Engineer: The target is a surface-adhesin protein E-like domain-containing protein from Enterobacterales, with this sequence: MKMDKWRLFDKSTDGSEIYIKGGVIDGGITSIWYKFTSKSLNVCSNGNVLMTIDEKLICDSQKKTKTQSEIARVFYKCKERKMKFSDRTLFNYFGEAIYSNGSEGRWKTIIPDTFAEDLYYKVCKN

The starting binder is this nanobody: QVQLVESGGGLVQAEGSLRLSCLVSGDDFSSRSKGWYRQAPGKQREFVARIFIDGDTSYADSVRGRFTISKDNSKKTLYLQMGSLQPEDTAVYYCRLGFIKGYWGQGTQVTVSS

The two are predicted to dock like this:
Amino acid sequence: MKMDKWRLFDKSTDGSEIYIKGGVIDGGITSIWYKFTSKSLNVCSNGNVLMTIDEKLICDSQKKTKTQSEIARVFYKCKERKMKFSDRTLFNYFGEAIYSNGSEGRWKTIIPDTFAEDLYYKVCKN
Amino acid sequence: QVQLVESGGGLVQAEGSLRLSCLVSGDDFSSRSKGWYRQAPGKQREFVARIFIDGDTSYADSVRGRFTISKDNSKKTLYLQMGSLQPEDTAVYYCRLGFIKGYWGQGTQVTVSS
Repeated sequence: MKMDKWRLFDKSTDGSEIYIKGGVIDGGITSIWYKFTSKSLNVCSNGNVLMTIDEKLICDSQKKTKTQSEIARVFYKCKERKMKFSDRTLFNYFGEAIYSNGSEGRWKTIIPDTFAEDLYYKVCKN
Repeated sequence: QVQLVESGGGLVQAEGSLRLSCLVSGDDFSSRSKGWYRQAPGKQREFVARIFIDGDTSYADSVRGRFTISKDNSKKTLYLQMGSLQPEDTAVYYCRLGFIKGYWGQGTQVTVSS
């Protein structure tokens, strides 16, 4: 089914990608998963430059410790324009979780000009 | 360099119609969502309409049923067909490509007289 697959939602100006999974629920609380994959966090070379030993150590360390992608769930109260994040997990270059928070946040007003607002317009169709 | 060039704005009487166009150059038009926003003097910019990569559309409540967003990937052009225009639709209309900090056009003035 279309709703059980990651599908491209949008791309940022730096080429980072957002995928979404799940669906819209009319008139109530709805949820959707998102996966953000950064293209700007490739901290190693372009792949055509030979690295020194020190540069390789720094690159290997950053691949383990810096966030390369993020998966979370967002809940929306569509009529009230409220949202909250849940089940947020950050992943390094190797796909290893380096931070995870299963707690649900409080309901918050959607801040204009944010990713949460863009996603709201996708899932909260009138 | 990505450029967004808006056209089609102008002065129109209430209940009239206008069609805005936004020509996009220098980018992968088809792989980004596209939208229209507007800003009246002294007010914050507000969402009008968005068309997503999969063809889904979304509209602000104030324009639903009166405005239609569409695109032509081959011409790299985004459209906004505005019907049943009212004085409160008077604003500068901006096209947008991509995320919230995506690319923005320079804006085109729409003025609706009573």

Numbering runs sequentially along each chain, without an antibody scheme. Where do they meet?

Analyst: The site spans the target's strands and loop from L8 to I18, a helix bearing D118, Y121 and K122, and the tail at K125 and N126. The binder's CDR1 lies along target D10 to S12, CDR2 faces the helix and tail, and CDR3 reaches both strands and helix. All structures and binding outcomes here are predictions, with no affinity measurements behind them.

Engineer: Does the substitution Y103L make the nanobody bind better?

Analyst: No, predicted binding stays about the same. Leucine in CDR3 rests against target T13 as tyrosine does, so the ring seems dispensable. Some contacts elsewhere go, including binder R50's salt bridge to target D10. The starting design remains the running best.

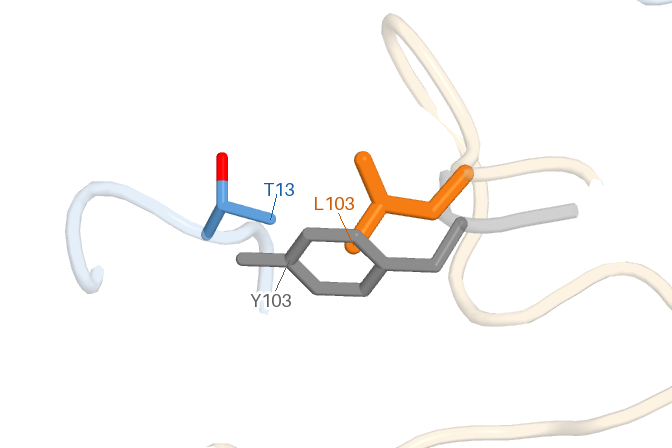
Y103L beside target T13, with the old side chain gray, the new one orange and target residues blue. Throughout, dashed lines are the polar contacts of just the one model drawn; the text counts only contacts that most of the models share.

Engineer: Would the R32K mutant be preferred over the running best?

Analyst: No, neither is predicted to bind better. The CDR1 arginine hydrogen-bonds to the backbone of target K11 and S12, whereas lysine simply leans on K11. Those bonds appear to add little.

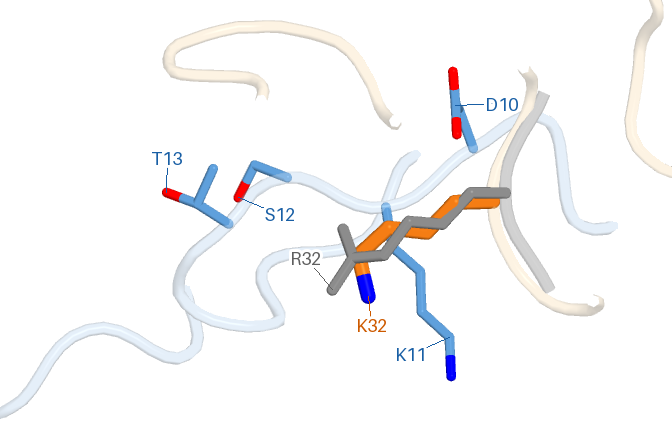
R32K with target D10, K11, S12 and T13.

Engineer: Is S58A a gain or a loss?

Analyst: Seemingly a wash, as modelled. In CDR2, alanine gives up serine's hydrogen bond to the backbone of target Y121 but still nestles against that residue. A small side chain may be enough.

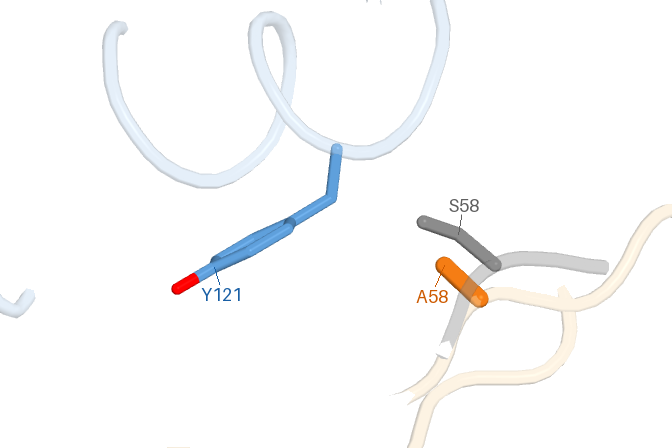
S58A with target Y121.

Engineer: Would ordering S33I give me a better binder?

Analyst: No, a worse one is predicted. This CDR1 serine hydrogen-bonds to target D10 through both backbone and side chain. Isoleucine keeps only the backbone bond and presses against target F9, D10 and D118, while D10's salt bridge passes from binder R50 to binder R32. A branched hydrocarbon probably sits poorly between these acidic groups.

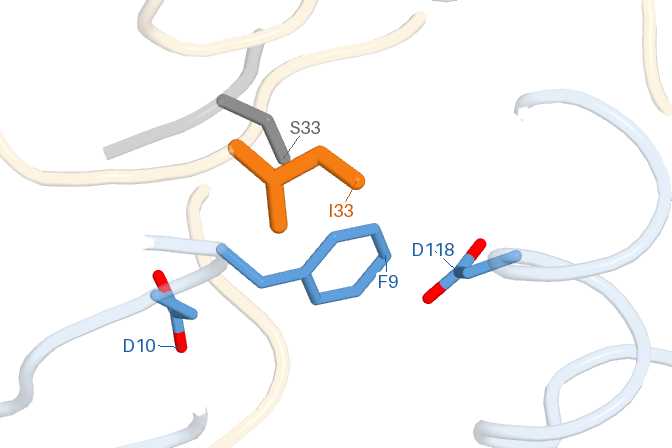
S33I with target F9, D10 and D118.

Engineer: Does S58D hurt binding?

Analyst: Yes, predicted binding is far worse. Aspartate trades serine's contacts with target Y121 for a salt bridge to target K122, and the nanobody shifts position. Binder S33 and R50 lose their side-chain bonds to target D10. Since alanine is tolerated, the likely trouble is fitting a larger, charged group beside Y121, more than the missing hydroxyl.

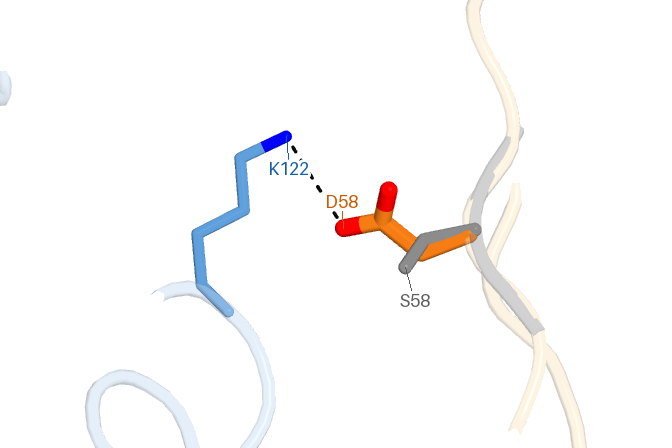
S58D with target K122, the old binder laid onto the new pose.

Engineer: Is the Y59R mutant a poorer binder than the running best?

Analyst: No, it is computed to be equivalent. The CDR2 tyrosine only grazes target N126. Arginine hydrogen-bonds to it, but through the binder's backbone, leaving the new charge without a target partner.

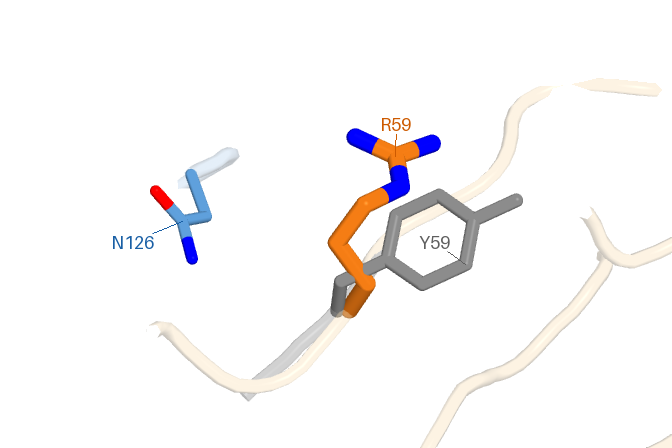
Y59R with target N126.

Engineer: Does R32T improve binding?

Analyst: No, expected binding is about the same. Threonine loses arginine's bonds to the target backbone and merely brushes target D10 and K11. As with lysine, this suggests that the starting design depends little on this arginine.

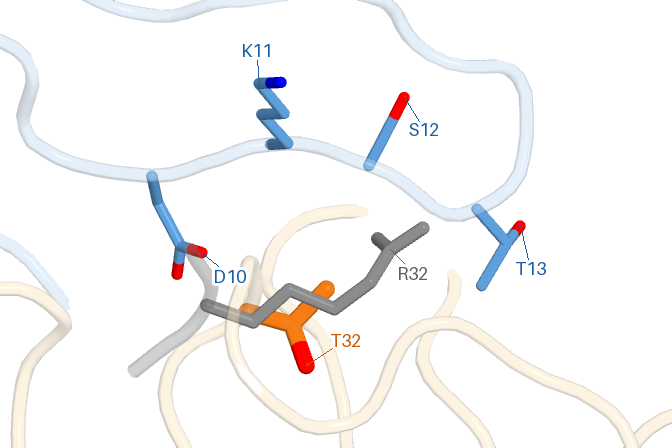
R32T with target D10, K11, S12 and T13.

Engineer: Would you prefer F99Y to the running best?

Analyst: No, the predictions favor neither. In CDR3, tyrosine keeps phenylalanine's contacts with target D10, K11, S12 and I18, reaches target F115 and bonds to D10 through its backbone. The backbone of binder K101 also bonds to target T13. The contacts don't explain why these additions bring no gain.

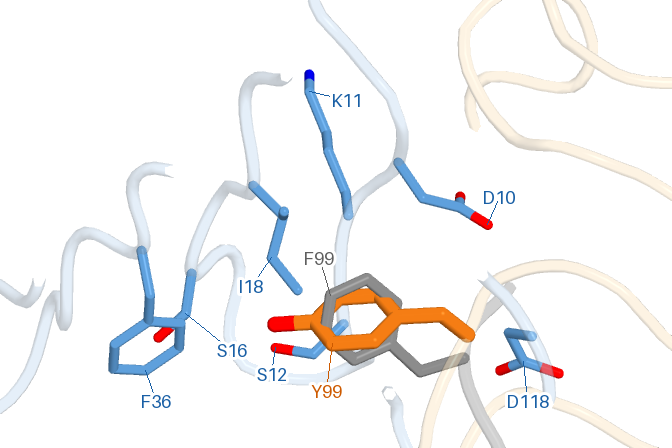
F99Y with target D10, K11, S12, S16, I18, F36 and D118.

Engineer: Does D56E count as a gain or a loss?

Analyst: Apparently neither, by prediction. Both acids form salt bridges from CDR2 to target K122 and K125, whose flexible side chains can presumably accommodate glutamate's extra length.

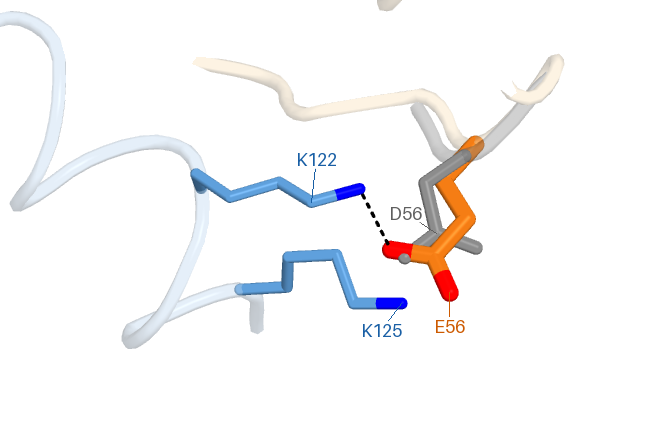
D56E with target K122 and K125.

Engineer: If I order F99S, do I get a better binder?

Analyst: Yes, a better one is predicted, and it becomes the running best. Phenylalanine lies across target D10, K11, S12 and I18. Serine hydrogen-bonds to D10 through both side chain and backbone, pairs backbones with K11 and touches target D118. Binder I100 now settles against target S12 and I18, and framework R45 gains a salt bridge to target D113. Given that tyrosine brings no gain, removing the ring may let CDR3 fit the strands more closely.

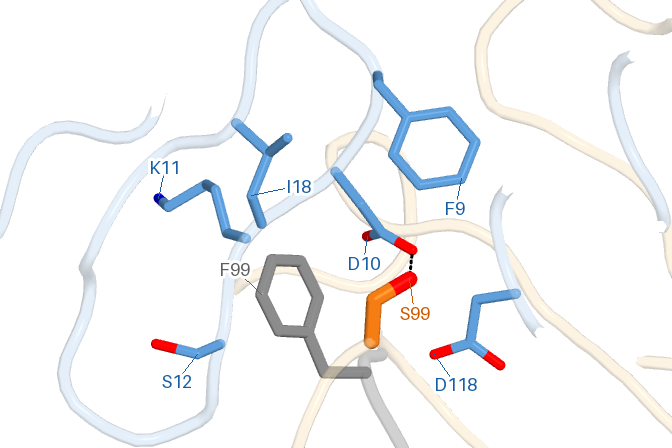
F99S with target F9, D10, K11, S12, I18 and D118.

Engineer: With F99S carried forward, does S58A hurt?

Analyst: No, modelled binding is essentially unchanged. Again the hydrogen bond to target Y121 goes while the close contact survives. The running best keeps its serine.

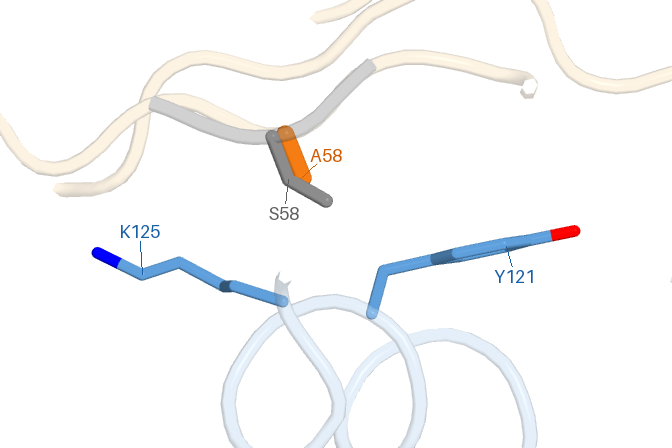
S58A with target Y121 and K125.

Engineer: Is D28R poorer than the running best?

Analyst: No, it is predicted to bind better, and it joins F99S in the running best. The CDR1 aspartate has a salt bridge to target K11. Arginine lies against that lysine despite their like charges, and hydrogen-bonds to the backbone of target S12. Binder D27 gains a bond to target T13 and binder S31 pairs backbones with K11, though binder R32 and S33 each lose a hydrogen bond. The rearranged contacts plausibly outweigh the repulsion.

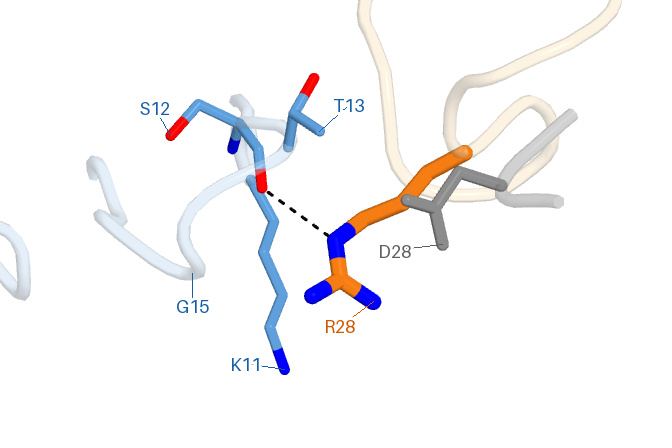
D28R with target K11, S12, T13 and G15.

Engineer: Does adding S31R make it bind better?

Analyst: No, computed binding stays level. Arginine preserves this CDR1 position's backbone bond to target K11 and touches that lysine, bringing another positive charge close. Binder R28 loses its bond to target S12, so the changes may offset each other.

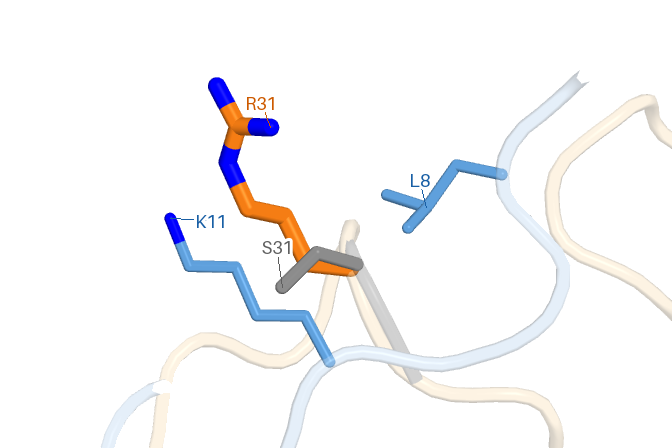
S31R with target L8 and K11.

Engineer: Would the R32E mutant be preferred?

Analyst: No, the running best is predicted to bind better. In that design, binder R32 has a salt bridge to target D10 and a bond to the backbone of target K11. Glutamate loses both and puts a negative charge near D10. Repulsion is a likely cause, since lysine and threonine are tolerated, although those results come from the starting design.

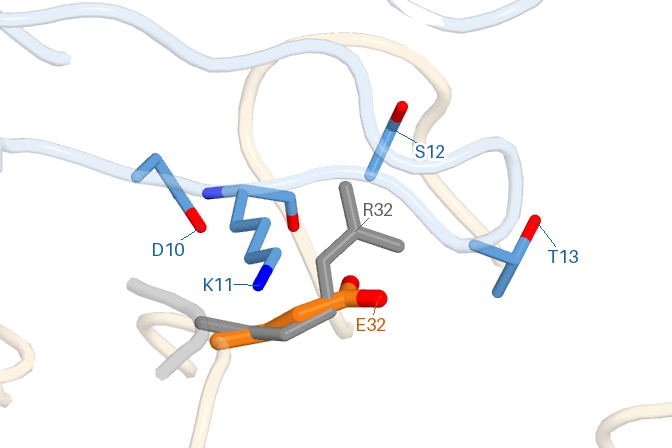
R32E with target D10, K11, S12 and T13.

Engineer: Is D27Y a gain or a loss for binding?

Analyst: It looks like a wash in the predictions. Tyrosine in CDR1 loses aspartate's hydrogen bond to target T13 but stays against it, and the ring's contact may compensate.

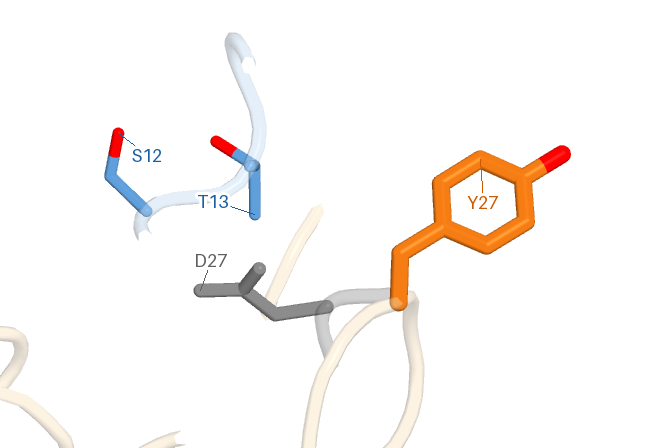
D27Y with target S12 and T13.

Engineer: Would ordering T57S improve on what I have?

Analyst: No, expect an equivalent binder. This CDR2 position bonds to target K125 through its backbone with either residue, so threonine's methyl group seems unimportant.

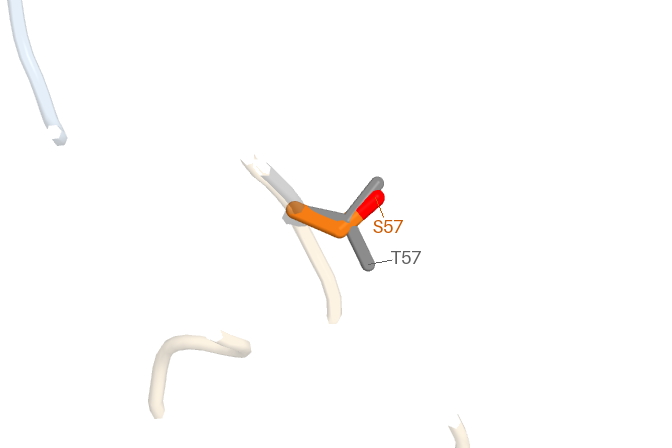
T57S, with no target residue close enough to be drawn.

Engineer: Does I53L harm binding?

Analyst: No, predicted binding is essentially unchanged. Both isomers cover target L8 and F9 from CDR2, suggesting that this hydrophobic patch accepts either branching pattern.

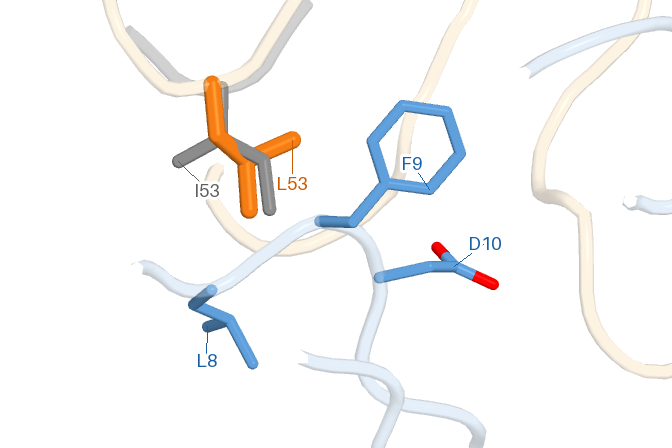
I53L with target L8, F9 and D10.

Engineer: Is the S31K mutant weaker than the running best?

Analyst: No, it is modelled as equivalent. Lysine retains serine's backbone pairing with target K11, a bond that uses neither side chain.

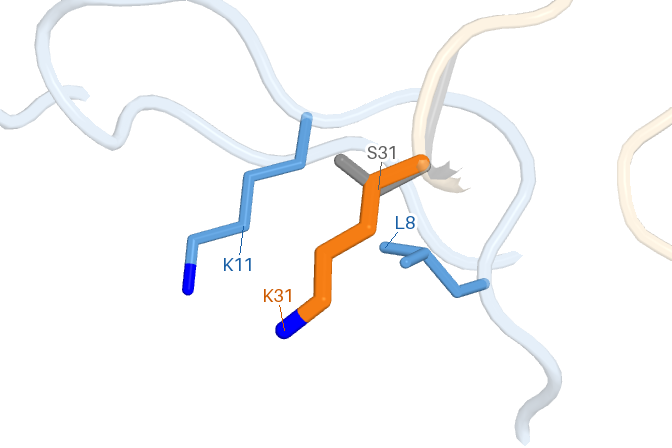
S31K with target L8 and K11.

Engineer: Does S31D strengthen binding?

Analyst: No, predicted binding is about the same. Aspartate replaces the backbone pairing with a salt bridge to target K11. Binder R32 and S33 regain hydrogen bonds, while binder D27 lets go of target T13. With arginine, lysine and aspartate all level with serine, charge here seems to matter little.

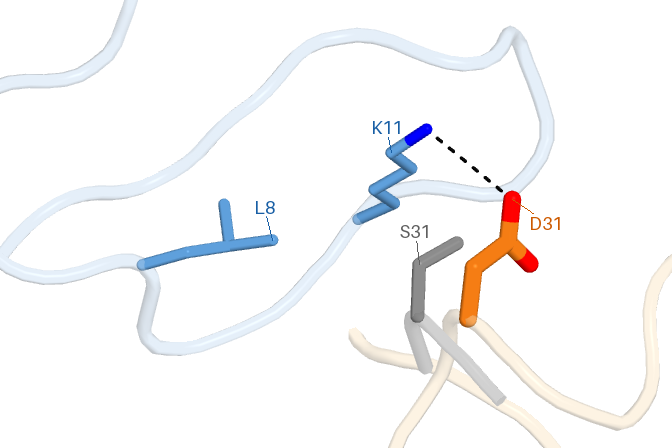
S31D with target L8 and K11.

Engineer: Which design is best overall?

Analyst: The one carrying F99S and D28R, which is predicted to bind far better than the start and has a confidently modelled interface. Its sequence is: QVQLVESGGGLVQAEGSLRLSCLVSGDRFSSRSKGWYRQAPGKQREFVARIFIDGDTSYADSVRGRFTISKDNSKKTLYLQMGSLQPEDTAVYYCRLGSIKGYWGQGTQVTVSS

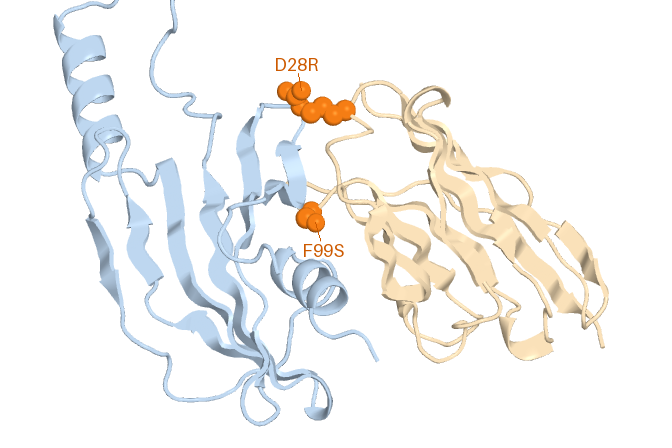
The final complex, with the target pale blue, the binder pale orange and the side chains changed by D28R and F99S as orange spheres.

Engineer: What does this target want from a binder?

Analyst: The predictions favor loops that hydrogen-bond closely along target D10 to T13, often through backbone atoms. In CDR3, they prefer a small polar serine at 99 to an aromatic ring, with binder I100 supplying hydrophobic contact to target I18 and F36. In CDR1, they prefer arginine to aspartate at 28, even at the cost of a salt bridge, and serine to isoleucine at 33.

Across the rest of the modelled interface, binder F47 and F52 meet target Y121, an aliphatic residue at 53 covers target L8 and F9, and acids at 54 and 56 pair with target K122, the latter also with K125. Binder R45, R50 and K101 pair with target D113, D118 and D14 respectively. These positions are either unvaried or changed only conservatively, so their importance is inferred from contacts.

The predictions also favor keeping binder 58 small and neutral, as serine or alanine, while 31 accepts either charge. They argue against glutamate at 32 and hydrophobic bulk at 33, both beside target D10, and most strongly against aspartate at 58.